# Fitting a nanobody to the endoribonuclease YbeY

A surface that mixes greasy and charged side chains makes two demands on a binder. Hydrophobic groups must be covered closely, while any polar group cut off from water needs a new partner. This site on the endoribonuclease YbeY from Spirochaetota poses both problems, spread over β-strands, a helix and nearby loops.

Target sequence: MCNVEIMNQTSYQIRNIEKLIENVLNLLKYEEETEVSIVFSDNKMIQELNLKYRNKDYPTDVLSFPAEMDHFLGDIVISLEKAKEQGEDFKKEVEMLLVHGLLHLLGYDHETNEEDYEKMMSLQNELLEKKSEDITIQ

Starting nanobody (VHH, 118 residues): QVQLVESGGGLVQPGGSLRLSCVASGFTISGKNMNWFRQAPGKEREFVAGVIANIDFIYYADSVKGRFTVSRDDAKNTVYLQMNSLKPEDTGVYYCKRNALKDGEGLWGQGTQVTVSS

Structure prediction before any mutation:
């Protein structure tokens, strides 16, 4: 079971996030009780985070901040503004960013080389194809 | 029981300052993402400031950035909102919020009224 904390700084209303995260964790065979924090932001907030923690002064689409605590995976920050700008399908783009951020919290991409990146992206695509929960955005 | 109680609101002149407090009971604020919201008469509730506790990051709405400061005292289980250079536009009911663990409304306090008027 995964408890999801949501901080939403945007005017969009997004539902079914907890079910999506739990579905994806089950597909990954993640069996521990845990918690994850999701922050929906604009470009300005995520750009501030990107500059502070990645030394890159531009808005990215998603950032993940793993926690060093039992039963808390960490925070996923998603710019809904960036997702709207770059995605052909806003809902599917946000779902992809959630899965991407979750994989980072779980430690995929710790060894940043071409092979590990390709394995992470392949897993990400598999999860998006196999998931049975969809979010809604209003 | 779990609750948040705001205090420190009042009537203040433009350019003045107020410090709001949010005392938590029934849970510990340490490690929790806590937020401040406000609601002006006839308007929707709007975000003011929030904390990402894991990385100790504080984010402010553009309308209050540079004038408002969030802090907390874990020993008193209290979150603060220091409001400086207050403007009539800052008038409203200020709410403290802990994010929900589910697709629901989080835990909200009762609110405290702030009125900025000459």
């Amino acid at each position: 079971m995964c408890n999801v904390e949501i901080m939403n700084q945007t005017s969009y209303q997004i539902r079914n996030i907890e079910k999506l995260i739990e579905n994806v964790l089950n597909l990954l065979k993640y069996e521990e009780e845990t918690e994850v924090s999701i922050v929906f932001s604009d470009n300005k907030m995520i750009q501030e985070l990107n500059l502070k923690y990645r030394n890159k002064d531009y808005p990215t689409d998603v950032l993940s901040f793993p926690a060093e605590m039992d039963h808390f995976l960490g925070d996923i920050v998603i710019s809904l503004e960036k997702a709207k700008e770059q995605g052909e399908d806003f809902k599917k783009e946000v779902e992809m960013l959630l899965v991407h951020g979750l994989l980072h919290l779980l430690g995929y991409d710790h060894e940043t080389n071409e092979e590990d990146y390709e394995k992470m992206m392949s897993l990400q695509n598999e999860l998006l194809e196999k998931k049975s929960e969809d979010i809604t955005i209003q | 029981q779990v609750q948040l109680v705001e205090s420190g609101g009042g009537l203040v002149q433009p350019g003045g300052s107020l410090r709001l407090s949010c005392v938590a009971s029934g849970f510990t604020i340490s490690g929790k993402n806590m937020n401040w919201f406000r609601q002006a008469p006839g308007k929707e509730r709007e975000f003011v400031a929030g904390v990402i506790a894991n990385i100790d990051f504080i984010y402010y709405a553009d309308s209050v950035k540079g004038r408002f400061t969030v802090s907390r005292d874990d020993a008193k289980n209290t979150v603060y909102l220091q409001m400086n250079s207050l403007k009539p536009e800052d008038t409203g009911v200020y709410y403290c919020k802990r994010n929900a663990l589910k697709d629901g409304e989080g835990l909200w306090g009762q609110g405290t009224q702030v009125t900025v008027s000459s």

All structures and outcomes here are computed, with each effect inferred by comparing predicted interfaces, and none has been measured. Residues are numbered sequentially along each chain, without an antibody numbering scheme. Each candidate makes one substitution in the current lead, the best design so far, and is compared with it.

## N33G

With N33G in CDR1, predicted affinity falls. The binder's N33 hydrogen-bonds to S37 on a target strand, whereas the glycine variant cannot be placed reliably on the target. Losing the amide, and perhaps loosening the loop, may explain this. The lead keeps N33.

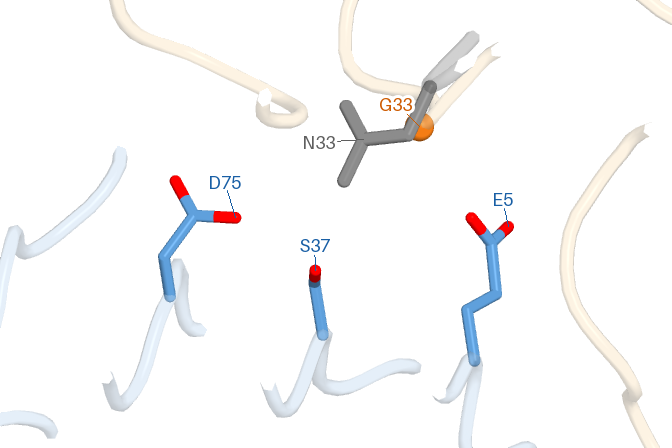
Close-up of N33G near target E5, S37 and D75, with the old side chain in gray, the new one in orange and target residues in blue. Dashes in these pictures mark polar contacts in a single prediction; the text goes by what most predictions agree on, which may be fewer bonds.

## N54R

The CDR2 substitution N54R is expected to give a weaker binder and is set aside. N54 hydrogen-bonds to the target's D75 and F65 backbone while lying against A67 and F72. Arginine yields no dependable binding geometry. Its charge could complement D75, but it may be too long for this space.

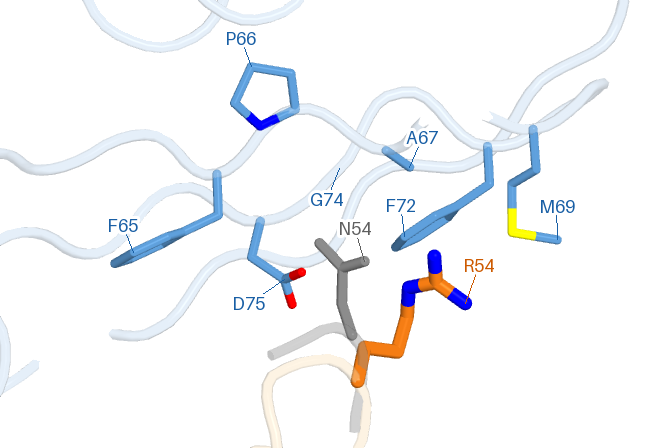
Close-up of N54R with target F65, P66, A67, M69, F72, G74 and D75.

## F57L

F57L, also in CDR2, makes the modelled interaction much weaker. The binder's F57 rests on L49 and K52 of the target helix, and with leucine the arrangement of the complex becomes uncertain. Leucine is still hydrophobic, so the broad, flat face of the ring probably matters. F57 stays.

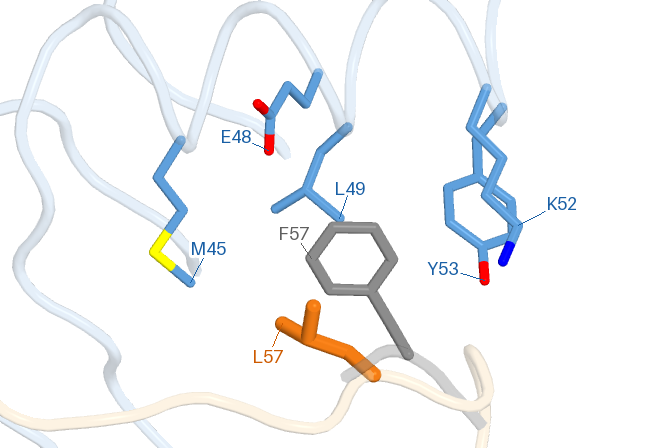
Close-up of F57L with target M45, E48, L49, K52 and Y53.

## A100W

Placing A100W in CDR3 leaves predicted affinity essentially unchanged. Alanine only grazes target V4, E5 and I6. The tryptophan variant forms a backbone-to-backbone hydrogen bond with I6, and binder R98 gains a salt bridge to target E5. Neither involves the new ring, and these contacts do not explain the lack of improvement. The lead keeps A100.

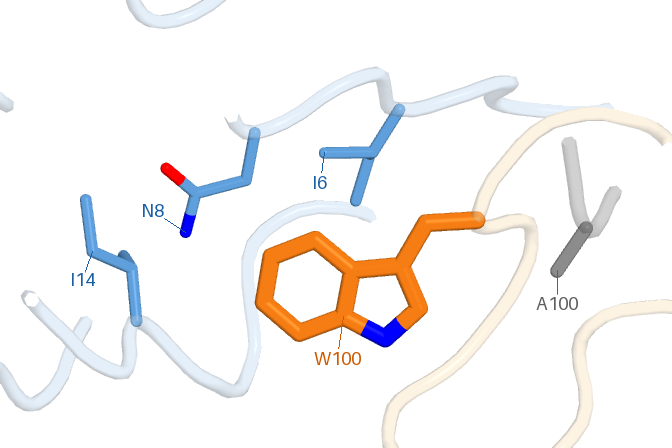
Close-up of A100W with target I6, N8 and I14.

## I55F

Predicted affinity drops sharply with I55F in CDR2. The binder's I55 nestles against target Y53 and F65, and its backbone hydrogen-bonds to Y53. A ring might seem a natural partner for these aromatics, yet the variant has no reliable placement. Phenylalanine may be the wrong shape for the gap, and it is not adopted.

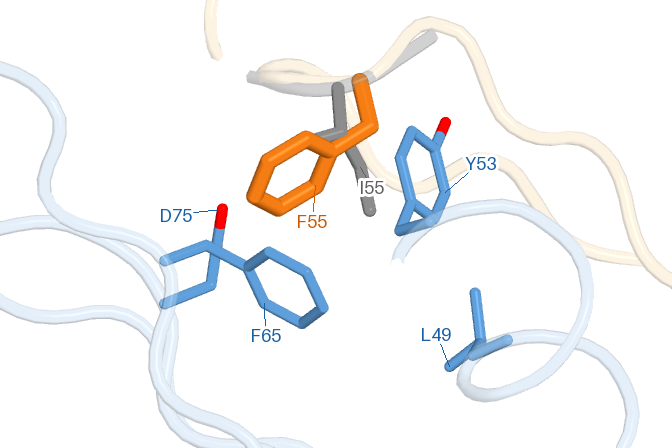
Close-up of I55F with target L49, Y53, F65 and D75.

## L101V

With L101V in CDR3, the modelled interaction is about as strong as before. Leucine lies against target N3 and E5, while the shorter valine just brushes N3. Since that contact can be given up at no evident cost, it probably contributes little. The lead is unchanged.

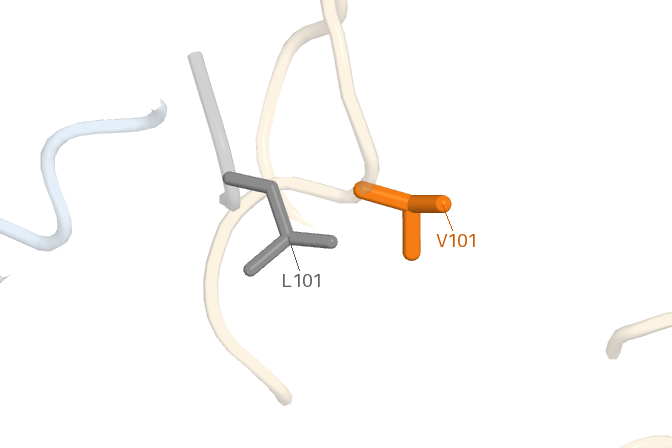
Close-up of L101V, with the old binder superposed on the new pose and no target residue near enough to be drawn.

## Y59W

The candidate carrying Y59W in CDR2 is expected to be a stronger binder. Tyrosine touches target Q9 and M45. Tryptophan gives up Q9 and spreads over K44, M45 and E48 on the helix. Its larger ring plausibly covers both the methionine and the hydrocarbon stems of the charged residues. This candidate becomes the current lead.

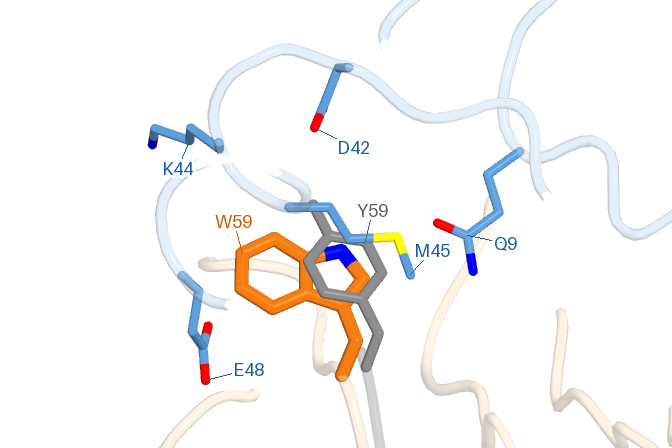
Close-up of Y59W with target Q9, D42, K44, M45 and E48.

## I55M

I55M lowers predicted affinity greatly and is discarded. Where isoleucine fits against target Y53 and F65, methionine leaves the binding geometry unresolved. Both a flexible chain and a rigid ring have now fared badly here, which suggests a need for the compact, β-branched shape of isoleucine.

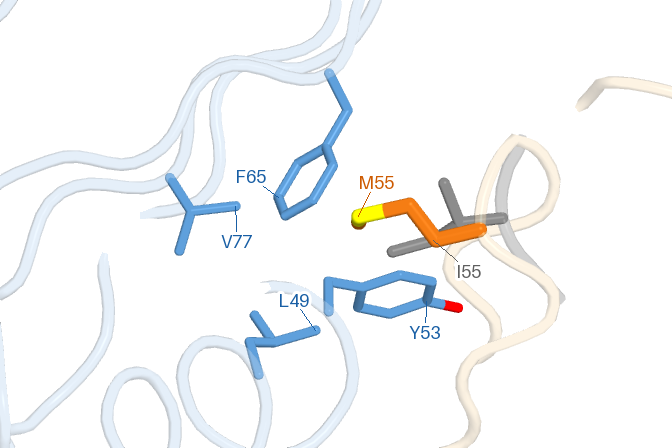
Close-up of I55M with target L49, Y53, F65 and V77.

## I52T

The modelled interaction gets much weaker with I52T in CDR2. The binder's I52 sits against V39 and D75 on the target's strands, and the threonine variant finds no convincing position. Threonine keeps the β-branch but is smaller and more polar, so it probably covers V39 poorly. The lead retains I52.

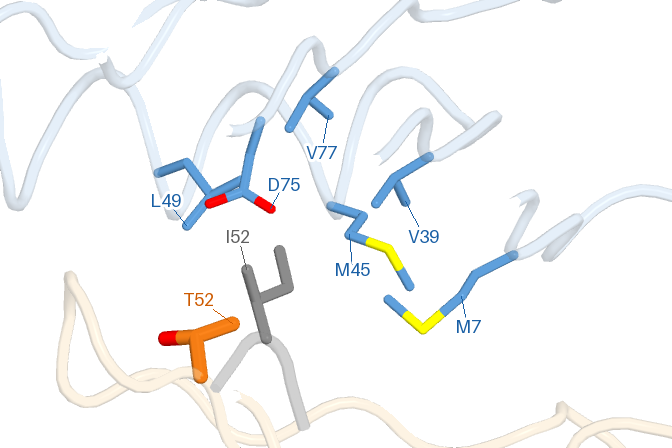
Close-up of I52T with target M7, V39, M45, L49, D75 and V77.

## N33Y

N33Y is expected to make a far weaker binder. Asparagine's hydrogen bond to target S37 gives way to a complex that cannot be modelled with confidence. Tyrosine can also hydrogen-bond, but its hydroxyl lies beyond a bulky ring. Taken with glycine, this points to a need for a short polar side chain, and N33 remains.

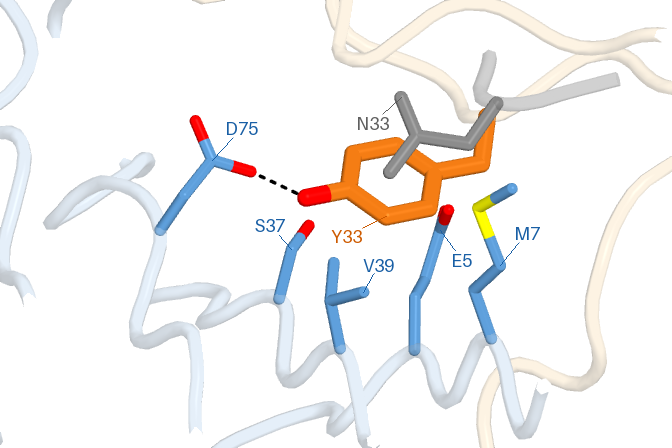
Close-up of N33Y with target E5, M7, S37, V39 and D75.

## F57V

With F57V, predicted affinity falls steeply. In the current lead, F57 spans target E48, L49 and K52, while valine gives no trustworthy arrangement. As with leucine, a smaller aliphatic group seems unable to stand in for the ring along the helix. The substitution is dropped.

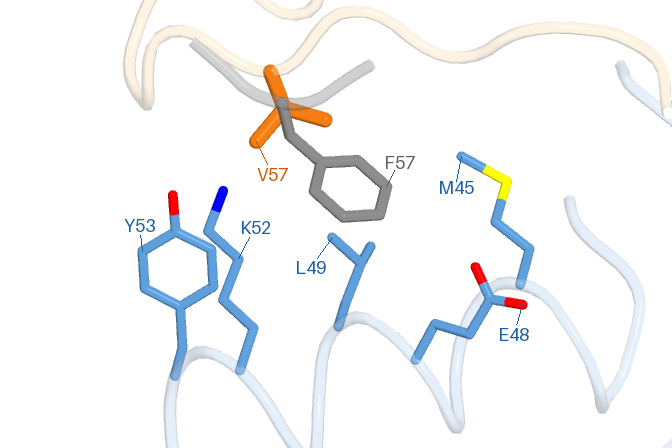
Close-up of F57V with target M45, E48, L49, K52 and Y53.

## N54S

N54S weakens the modelled interaction. Serine preserves the hydrogen bond to target D75 but loses the one to the F65 backbone, along with the packing against A67 and F72. Binder F57 also loses touch with target E48. Pairing with D75 alone appears insufficient, so the lead keeps N54.

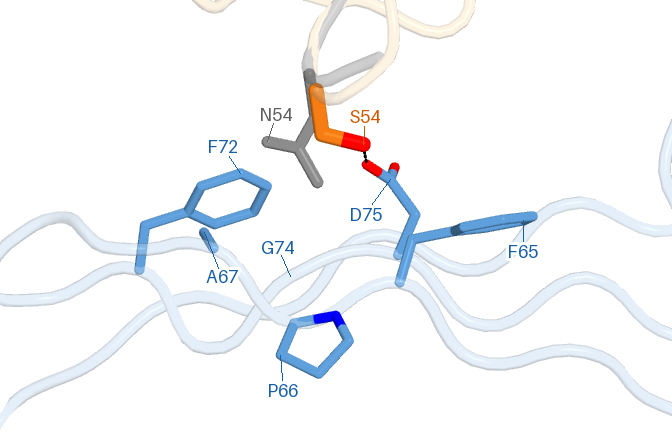
Close-up of N54S with target F65, P66, A67, F72, G74 and D75.

## I55F with W59 present

Repeated on the lead that carries W59, I55F is again expected to give a much weaker binder. Isoleucine's contacts with target Y53 and F65 are once more replaced by an uncertain placement. The gain at position 59 does not appear to offset a poor fit here, and I55 stays.

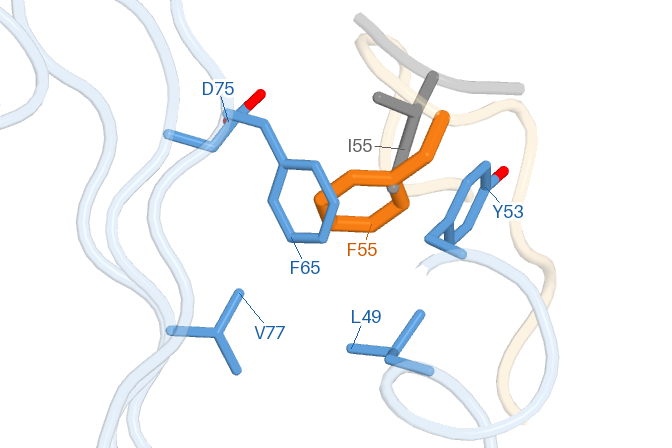
Close-up of I55F with target L49, Y53, F65, D75 and V77.

## N54H

Predicted affinity holds roughly level with N54H. Histidine keeps the hydrogen bond to target D75 and lies against F65, A67, F72 and D75, though the bond to the F65 backbone is lost. Binder N33 also gains contact with target M7. A medium-sized polar residue may fill this space where serine is too small and arginine too long. With no clear gain, N54 is retained.

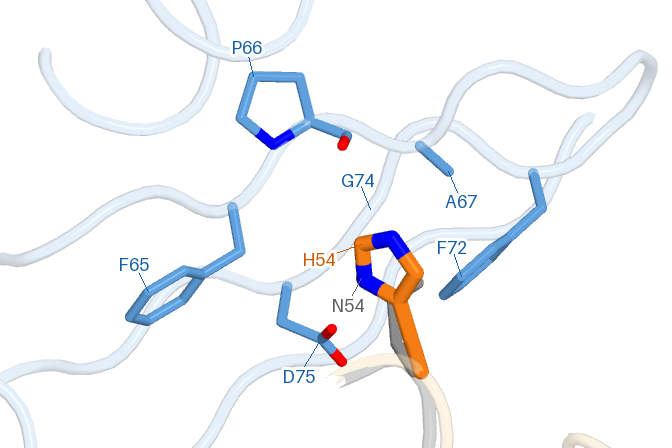
Close-up of N54H with target F65, P66, A67, F72, G74 and D75.

## G31H

G31H in CDR1 raises predicted affinity. Glycine makes no lasting contact, whereas histidine hydrogen-bonds to target E35 and leans on the loop residues M69 and F72. Its polar ring suits a spot where a carboxylate borders hydrophobic groups.

Other binder residues gain contacts too: K32 forms a salt bridge with E35, N33 meets M7, and F57 reaches Y53. The benefit may therefore be shared across the interface. This candidate, carrying H31 and W59, is now the current lead.

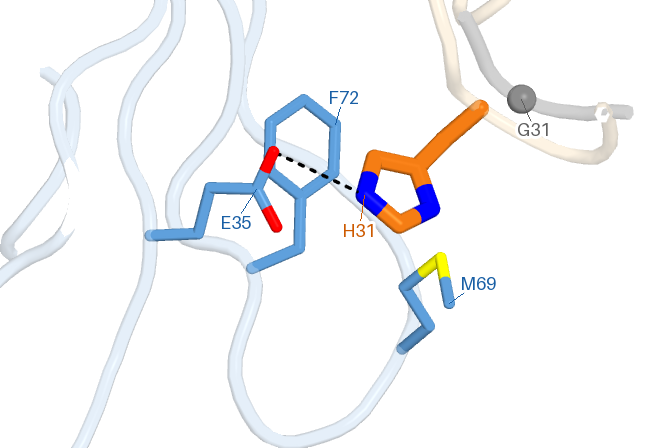
Close-up of G31H with target E35, M69 and F72.

## L101P

The modelled interaction gets stronger with L101P. In the lead, leucine touches target E5, while proline settles against V4, a more hydrophobic partner. Because shortening to valine had little effect, proline's restraint of the CDR3 backbone may be what helps, although the contacts cannot establish that. P101 joins H31 and W59 in the current lead.

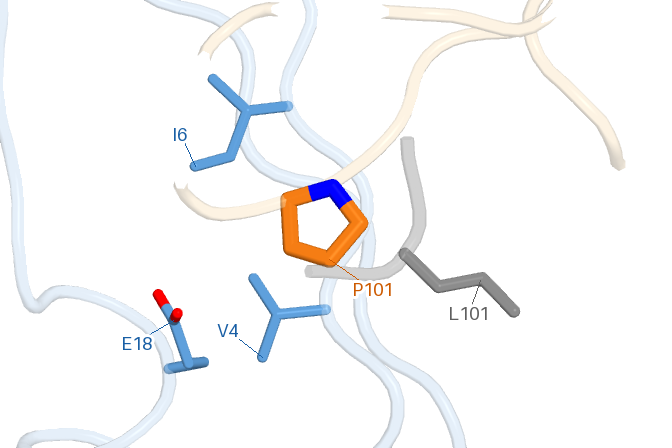
Close-up of L101P with target V4, I6 and E18, the old binder being superposed on the new pose.

## F57W

F57W lowers predicted affinity and is not kept. Phenylalanine covers target L49, K52 and Y53. Tryptophan retains L49 and K52 but exchanges Y53 for E48, and binder P101 loses its contact with target V4. The penalty is milder than for leucine or valine in earlier leads, suggesting that an aromatic ring matters and that phenylalanine has the better size.

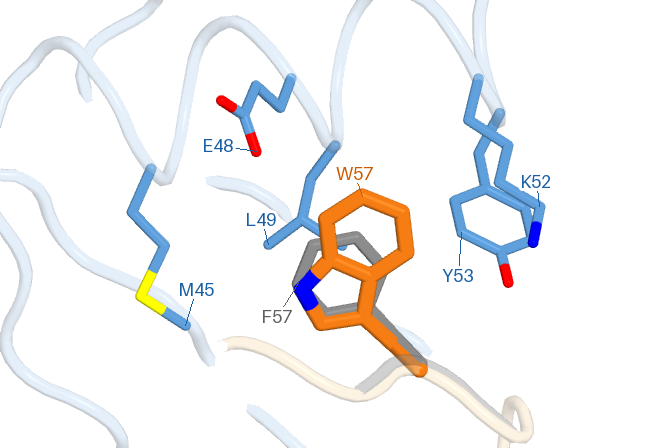
Close-up of F57W with target M45, E48, L49, K52 and Y53.

## The resulting design

The best design combines G31H, Y59W and L101P. It is expected to be a much stronger binder than the starting nanobody, and its interface is predicted with confidence.

Final sequence: QVQLVESGGGLVQPGGSLRLSCVASGFTISHKNMNWFRQAPGKEREFVAGVIANIDFIWYADSVKGRFTVSRDDAKNTVYLQMNSLKPEDTGVYYCKRNAPKDGEGLWGQGTQVTVSS

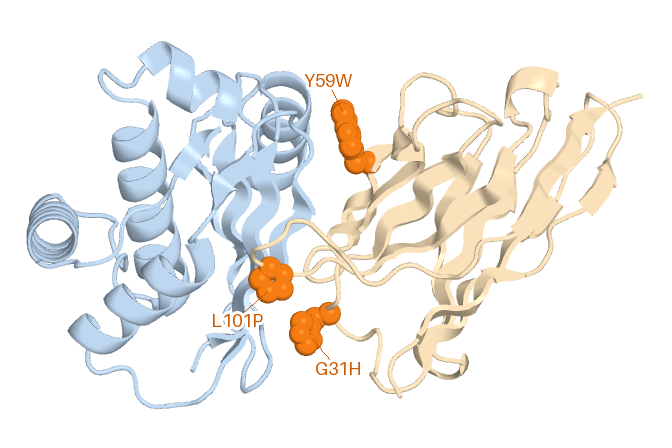
The whole final complex, with the target in pale blue, the binder in pale orange and the side chains that differ from the start as orange spheres.

## What this target wants from a binder

The predictions favor a closely fitted hydrophobic core in CDR2: I52 against target M7, V39 and D75, I55 against Y53 and F65, and F57 along L49, K52 and Y53. Beside it, they favor the broad ring of W59 over target K44, M45 and E48.

The polar positions call for matched size. Binder N33 hydrogen-bonds to target S37 and D75, and position 54 accepts asparagine or histidine, both of which pair with D75 while touching A67 and F72. At the margins, the predictions favor H31 between target E35, M69 and F72, and P101 against V4.

Salt bridges surround these contacts in the final model, linking binder K32 to target E5 and E35, R98 to E5, D62 to K44 and K65 to E48. These binder positions were never varied, so their individual worth is unknown.

The predictions argue most strongly against threonine at binder position 52, phenylalanine or methionine at 55, smaller aliphatic residues at 57 and tyrosine at 33. They also disfavor glycine at 33, serine or arginine at 54 and tryptophan at 57. Overall, they favor preserving the shapes at the center and seeking gains around its edge.